# Fitting a helical minibinder to a Listeriaceae Crp/Fnr regulator

How can a small protein cover a greasy surface while also satisfying the charged and polar groups beside it? That is the problem posed by this site on a Crp/Fnr family transcriptional regulator from Listeriaceae. The binder has 79 residues, forming two helices joined by a loop.

Target sequence: MMNFFEFHENILRDDFFEKYLDDKLSKKSKKIITKVYYTDKNKVAIIKSGLFICERQSIILKKGDYIYNQDTELVAIETGEIQEFNVTELVSLLEKEELLSNFYLVLVNQYYKRIHFLKSMVSFSSRDRVKFLLERINVYATNELDVYDIGIRQVARFCNCSLNTVKKAM

Starting binder: NSEERRRLFLSILRIIQNAESSVDRLLRRFRRRRYDDDDDDDASRAFREILRIFERALRRILSAIREYRRRERERRRRR

Predicted starting complex, target first:
């Protein structure tokens, strides 16, 4: 009997577990994302690798994070792999395995962490928001990234500041 | 029961999606500043408003979870 932590870790790590899911979920798919991932309201996804941002909503997404947003764009700042599930199929599987309540809490905790990040952004000047974004991205990044690696327009939108401020914060 | 659990999950997703739509509307009202004219007070105000939207959504999510758990406890007493 698998708890939700085991389910989550198996999705991220275990190619054998992928074959288990093939028997249970007919509409799942995997995608390699080099530039932009477009979300779909009928899907829930998990990031298996890479590093993503939604600059419009000031969100950083990394390995192990779920994507359940409606119609928005995630920019890959590191190429990644995203596992997609049909919402109805995933919910039915999780309920059958008695994991759906734990899944709700994981989604809520991820949302709470987003709120915590935004609380920090509120307290900063434009220059400090850019530096804070770089610091947080570089916690997860494979190689150290600067604003040109991410994209200065993406950084400016993420931090709600001018392109000049982004360039000067280097 | 399984139907109520599914409805709770979908309700949580809808609350989040509605909050994100509200953030998008808010951000369309904010004007881009010229390169050398950033107003940190305006930017801080924008982030505070986004934060308020997400905090309100979180409260609604937690309320929905609490109500679901209350109904489950009542159902178990009757069985």
């Amino acid at each position: 009997m698998m708890n939700f932590f085991e389910f989550h870790e198996n999705i991220l790590r275990d190619d054998f577990f992928e074959k288990y899911l093939d028997d249970k979920l007919s509409k799942k798919s995997k995608k390699i994302i080099t530039k932009v991932y477009y979300t779909d309201k009928n899907k829930v996804a998990i990031i298996k690798s890479g590093l993503f941002i939604c600059e419009r909503q000031s969100i950083i997404l990394k390995k192990g994070d779920y994507i359940y947003n409606q119609d928005t764009e995630l920019v890959a700042i590191e190429t990644g792999e995203i596992q997609e599930f049909n919402v109805t199929e995933l919910v039915s599987l999780l309920e059958k395995e008695e994991l759906l309540s734990n899944f709700y809490l994981v989604l809520v905790n991820q949302y709470y962490k987003r709120i915590h990040f935004l609380k920090s952004m509120v307290s900063f000047s434009s220059r400090d928001r850019v530096k804070f974004l770089l610091e947080r991205i570089n916690v997860y990044a494979t190689n150290e990234l600067d604003v040109y690696d991410i994209g200065i327009r993406q950084v400016a939108r993420f931090c709600n500041c001018s392109l000049n401020t982004v360039k000067k914060a280097m | 029961n399984s139907e109520e659990r599914r409805r709770l999950f979908l309700s949580i997703l809808r609350i989040i999606q509605n909050a994100e739509s509200s953030v998008d509307r808010l951000l369309r009202r904010f004007r881009r500043r010229r390169y050398d004219d950033d107003d940190d007070d305006d930017a801080s105000r924008a982030f505070r408003e986004i934060l308020r939207i997400f905090e309100r959504a979180l409260r609604r999510i937690l309320s929905a979870i609490r109500e679901y758990r209350r109904r489950e406890r009542e159902r178990r007493r009757r069985r």

All structures and outcomes here are predicted rather than measured, and real binding may differ. Each design is compared with the parent sequence, the best one so far. Edited residues belong to the binder, and their contact partners belong to the target.

## Design 1

Problem: L8 rests against Y104, and I16 against Y68 and Y111. What does L8F+I16F do?

Solution: The ranking is about level, so the parent sequence stays. F8 still meets Y104 and F16 also reaches L107 and V108, but the extra contact brings no evident benefit.

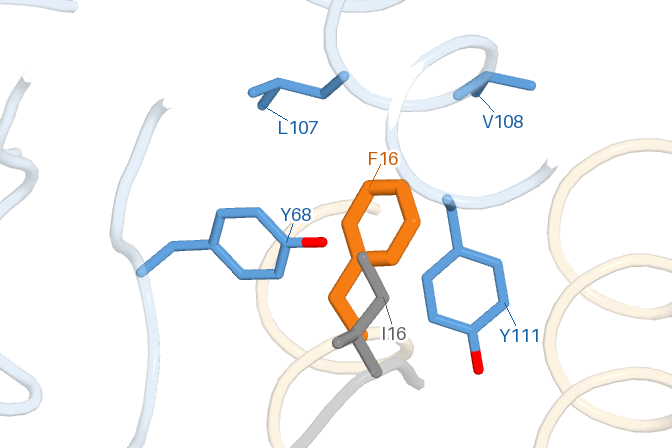
I16F near Y68, L107, V108 and Y111, with the old side chain gray, the new one orange and target residues blue. Each close-up shows one of several predicted models, with close polar atoms joined by dashes; a bond that most other predictions lack is treated as absent in the text.

## Design 2

Problem: R31 has no steady partner, while F47 lies against L118, M121, V122, R129, C159 and N160. How does R31F+F47Q fare?

Solution: It ranks better and becomes the parent sequence. In a shifted pose, F31 covers V122, R129 and N160, while Q47 touches V122 and hydrogen-bonds to the K119 backbone. The new ring may take over part of the old one's job, though neither edit is tested alone.

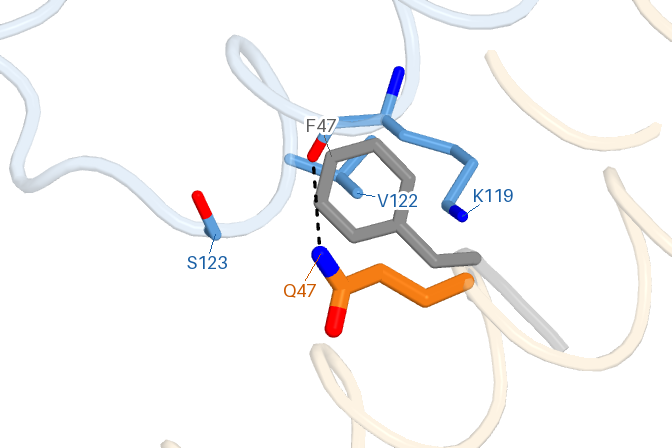
F47Q near K119, V122 and S123, with the old binder laid onto the new pose.

## Design 3

Problem: R5 forms a salt bridge with E95, F30 touches V122, and D37 has no stable contact. What follows from R5N+F30M+D37E?

Solution: Predicted binding is weaker, and the edits are dropped. The pose moves and N5 hydrogen-bonds to S101, but neither M30 nor E37 holds a partner. Losing the ring at position 30 may contribute.

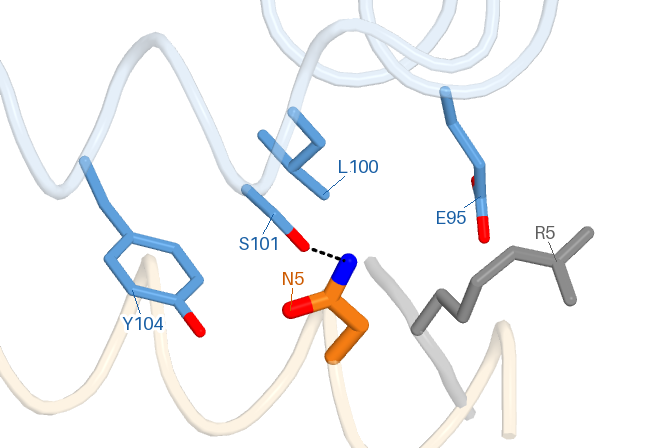
R5N with E95, L100, S101 and Y104.

## Design 4

Problem: R5 pairs with E95, and F9 sits among V91, L100, F103, Y104 and L107. D24 touches Q57, and Q47 meets K119 and V122. Where does R5I+F9W+D24K+Q47M rank?

Solution: Far lower, so it is discarded. The prediction finds no reliable placement for the binder. Tryptophan might crowd the pocket, or K24 might repel the target's R56, but the causes cannot be separated.

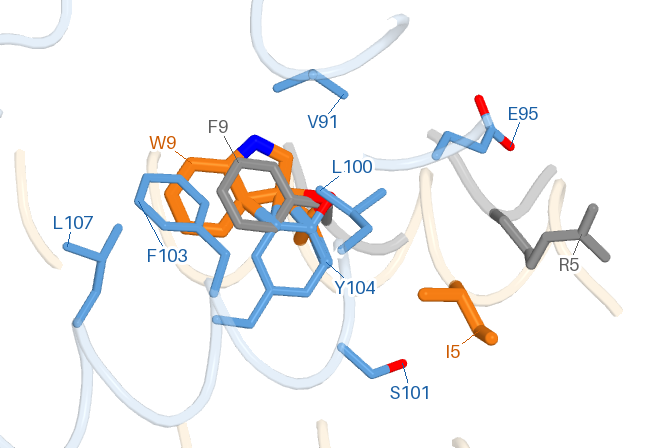
F9W and R5I near V91, E95, L100, F103, Y104 and L107.

## Design 5

Problem: F9 occupies its hydrophobic pocket, F31 covers V122, R129 and N160, and A43 grazes V122. What is the effect of F9L+F31H+A43F?

Solution: The design comes out far behind in the prediction and is set aside. With the pose altered, L9 loses L100 and L107, H31 has no lasting contact, and F43 meets N160. Either lost phenylalanine could matter.

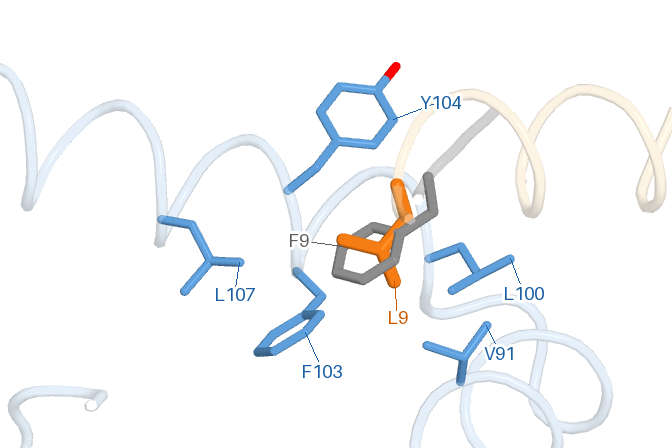
F9L among V91, L100, F103, Y104 and L107.

## Design 6

Problem: R5 pairs with E95, and E20 with R114 while hydrogen-bonding to Y68 and N69. D24 touches Q57, and Y35 lies along N160, C161 and S162. How does R5E+E20N+D24E+Y35G compare?

Solution: Its rank is essentially unchanged, and the parent sequence stands. The binder shifts, E5 meets L100, S101 and Y104, and E24 forms a salt bridge with R56. N20 keeps only faint contacts and G35 no steady ones, so gains and losses may cancel.

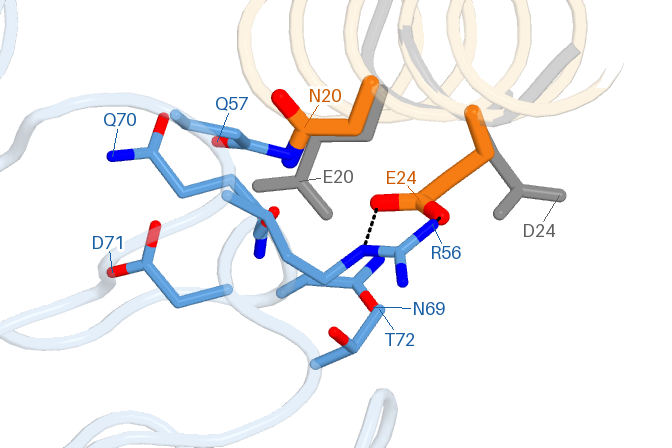
E20N and D24E near R56, Q57, N69 and Q70, with the old binder laid onto the new pose.

## Design 7

Problem: Q17 hydrogen-bonds to Q70 and the Y68 backbone, L27 touches L118, and L58 brushes V108. What does Q17Y+L27F+L58A do?

Solution: It ranks worse and is not kept. In a changed pose, F27 lies against R56 and R157, and A58 meets Y112. Y17 touches Q70 without the glutamine's hydrogen bonds, one plausible cost.

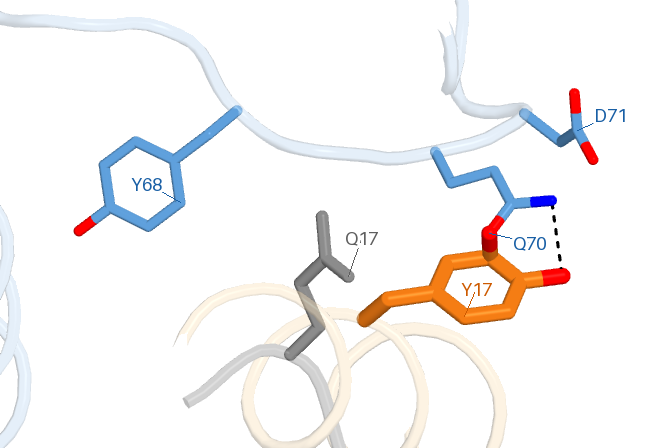
Q17Y beside Y68, Q70 and D71.

## Design 8

Problem: F9 contacts V91, L100, F103, Y104 and L107. What happens with F9L alone?

Solution: This edit is predicted to diminish binding greatly and is rejected. L9 keeps V91, F103 and Y104 but loses L100 and L107. Leucine is hydrophobic too, so the pocket probably needs the ring's size and shape. This edit could by itself explain design 5.

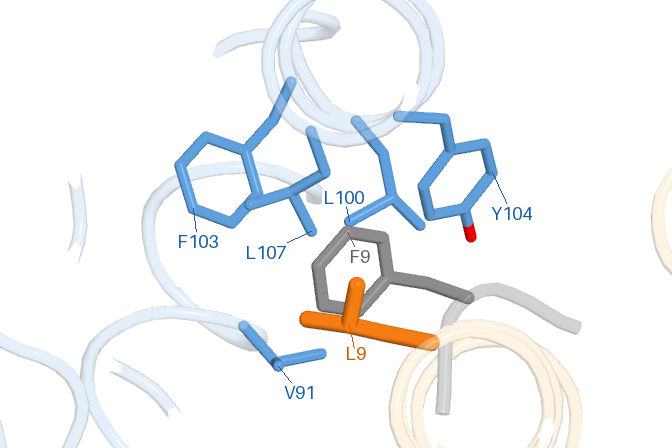
F9L with V91, L100, F103, Y104 and L107.

## Design 9

Problem: E20 bonds with Y68, N69 and R114, and R34 with the V122 backbone, close to the like-charged R129. Y35 lies along N160 to S162, and I61 skims V108. How does E20L+R34H+Y35L+I61K fare?

Solution: It ranks far worse, with no dependable pose, and is abandoned. Leucine in a polar site or lysine beside a greasy one could be responsible. Design 6 tolerates replacing E20 and Y35, so their loss alone is an unconvincing explanation.

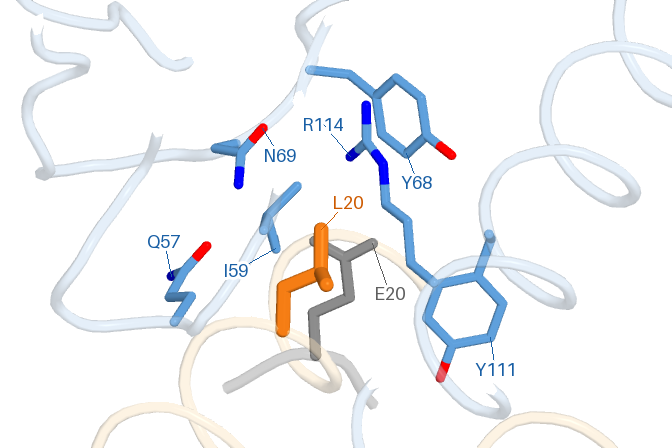
E20L near Q57, Y68, N69, Y111 and R114.

## Design 10

Problem: F54 nestles against Y111, Y112 and I115, while I65 only just reaches Y104. What comes of F54L+I65F?

Solution: Predicted binding is much weaker, and the parent sequence remains. No convincing complex emerges. Leucine may underfill the aromatic patch, or F65 may be too bulky.

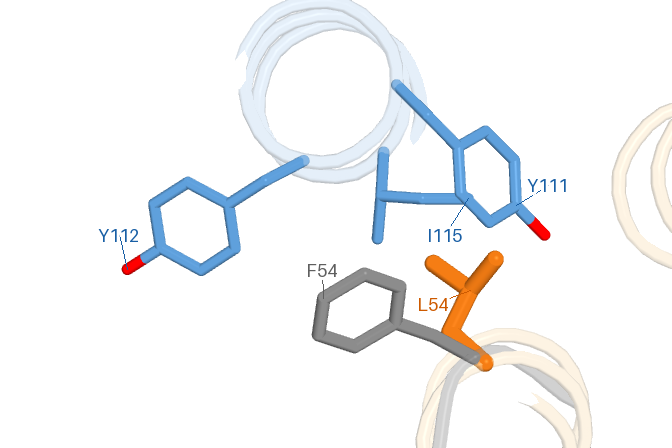
F54L near Y111, Y112 and I115, with the variant laid onto the earlier pose.

## Design 11

Problem: L13 touches Y68, and F31 covers V122, R129 and N160. Where does L13F+F31L rank?

Solution: Lower, so neither edit is retained. F13 adds V44, V87 and L107, but L31 keeps only a backbone hydrogen bond to N160. Losing the ring at position 31 may outweigh the added packing, or F13 may fit poorly.

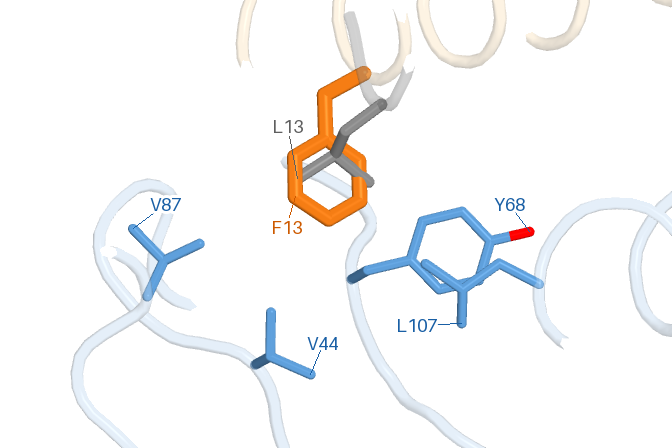
L13F among V44, Y68, V87 and L107.

## Design 12

Problem: S21 has no regular partner, D24 touches Q57, and L27 touches L118. What does S21R+D24E+L27K do?

Solution: Predicted binding is stronger, making this the parent sequence. The pose shifts, R21 hydrogen-bonds to Q70, and E24 pairs with R56. K27 hydrogen-bonds to S58 and the backbones of E55, R157 and F158. Lysine's amine suits such a cluster of oxygens, although the three edits share the credit.

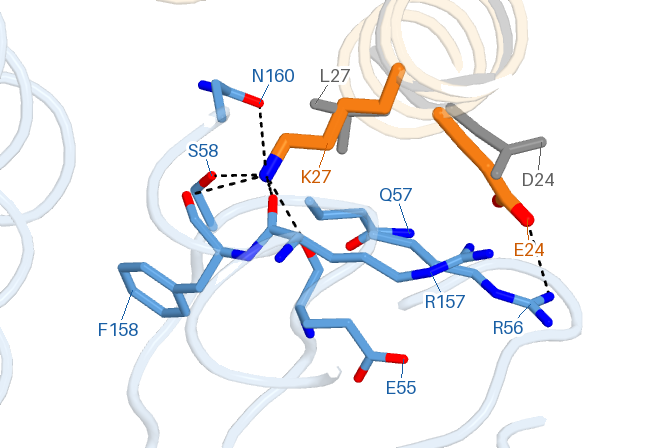
L27K and D24E near E55, R56, S58, R157 and F158, with the old binder laid onto the new pose.

## Design 13

Problem: R5 forms a salt bridge with E95. What happens when R5E alone reverses its charge?

Solution: The edit is predicted to boost binding and is carried forward. E5 rests on L100 and hydrogen-bonds to the S101 backbone, while the binder's R6 takes over the bridge to E95. That handover may explain the gain, which other edits could have masked in design 6.

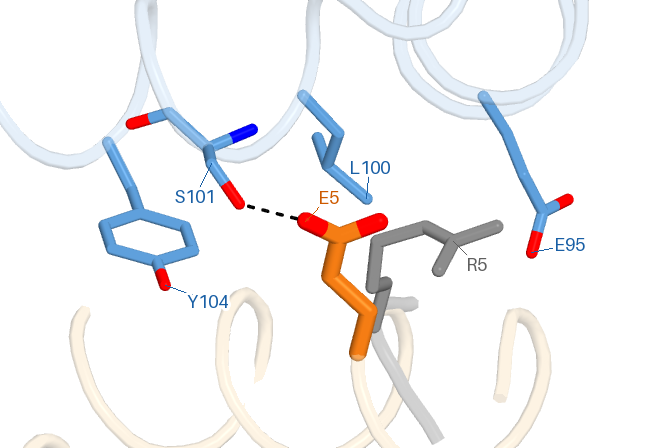
R5E with E95, L100, S101 and Y104.

## Design 14

Problem: L58 now lies against Y111 and I115. How does L58W compare?

Solution: It ranks about the same and is not adopted. W58 additionally reaches V108 and Y112, but the binder's F54 loses I115, so the larger ring may mostly redistribute packing.

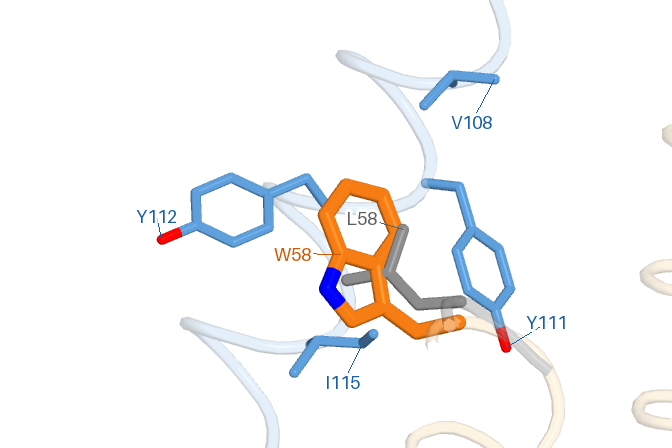
L58W against V108, Y111, Y112 and I115.

## Design 15

Problem: K27 bonds with S58 and nearby backbone, and D36 grazes S162 and N164. Q47 now touches M121 and V122 and hydrogen-bonds to R129 and N160. What follows from K27I+D36S+Q47N?

Solution: The design ranks much lower and is dropped. I27 merely touches R56, S36 has no steady partner, and the shorter N47 keeps V122 and N160 but loses M121 and R129. The missing hydrogen bonds are a likely cause.

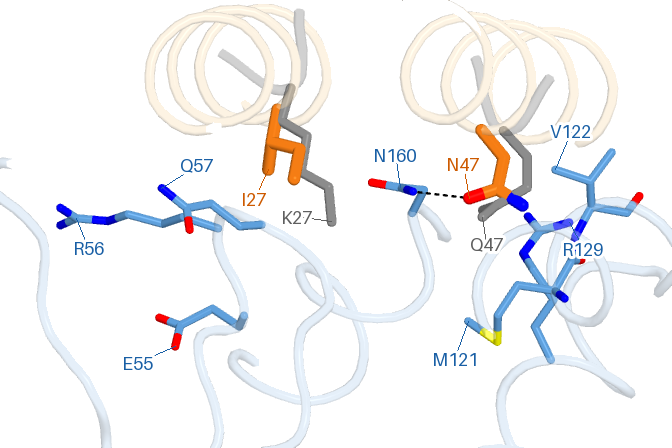
Q47N and K27I near E55, R56, M121, V122, R129 and N160.

## Design 16

Problem: L10 makes no consistent contact, A43 skims S126, R129 and N160, A57 brushes Y111, and L58 touches Y111 and I115. How does L10Y+A43S+A57G+L58W fare?

Solution: It comes out ahead in the prediction, and all the edits are kept. S43 hydrogen-bonds to R129 and the N160 backbone, and W58 spans V108, Y111, Y112 and I115. Y10 and G57 touch the target only lightly. Since L58W alone makes little difference, the gain probably needs another edit, perhaps A43S.

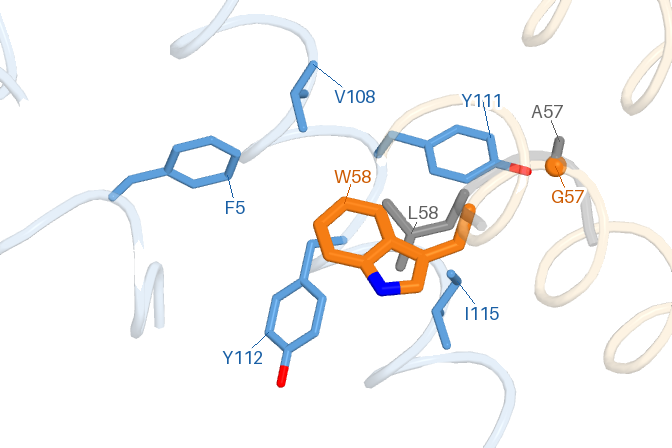
L58W and A57G near V108, Y111, Y112 and I115.

## What the target wants

Design 16 is the best overall, ranking far above the start with a confidently predicted interface. It carries R5E+L10Y+S21R+D24E+L27K+R31F+A43S+F47Q+A57G+L58W.

Final binder: NSEEERRLFYSILRIIQNAERSVERLKRRFFRRRYDDDDDDDSSRAQREILRIFERGWRRILSAIREYRRRERERRRRR

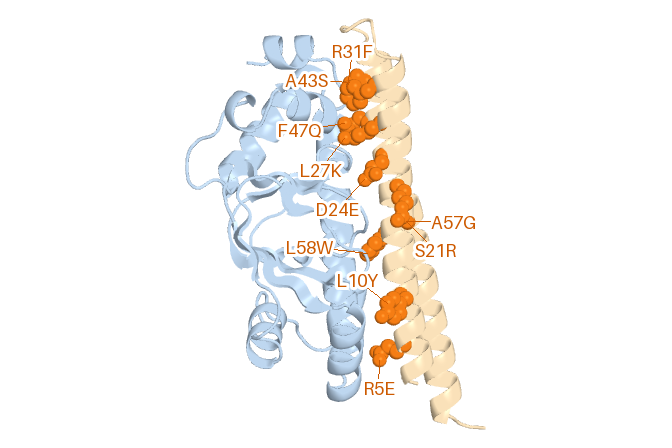
The final complex, with the target pale blue, the binder pale orange and side chains that differ from the start as orange spheres.

The predictions favor phenylalanine at binder position 9, in the pocket formed by the target's V91, L100, F103, Y104 and L107. Nearby, they favor glutamate at position 5, with the binder's R6 pairing with the target's E95. Evidence from combined edits also supports keeping the binder's F54 against the target's Y111 and I115, and its F31 beside the target's N160. Position 58 accepts leucine or tryptophan.

At the polar surfaces, the favored combinations have side chains that reach hydrogen-bonding or charged partners. The binder's Q17 and R21 meet Q70, E20 meets R114, E24 meets R56 and Q57, K27 meets S58 and backbone oxygens, and S43 and Q47 meet R129 and N160.

The predictions argue most clearly against leucine at position 9. More tentatively, they disfavor replacing the rings at 31 and 54, making 27 hydrophobic, or shortening Q47. Added bulk is no guarantee of stronger predicted binding, even when it touches more of the target.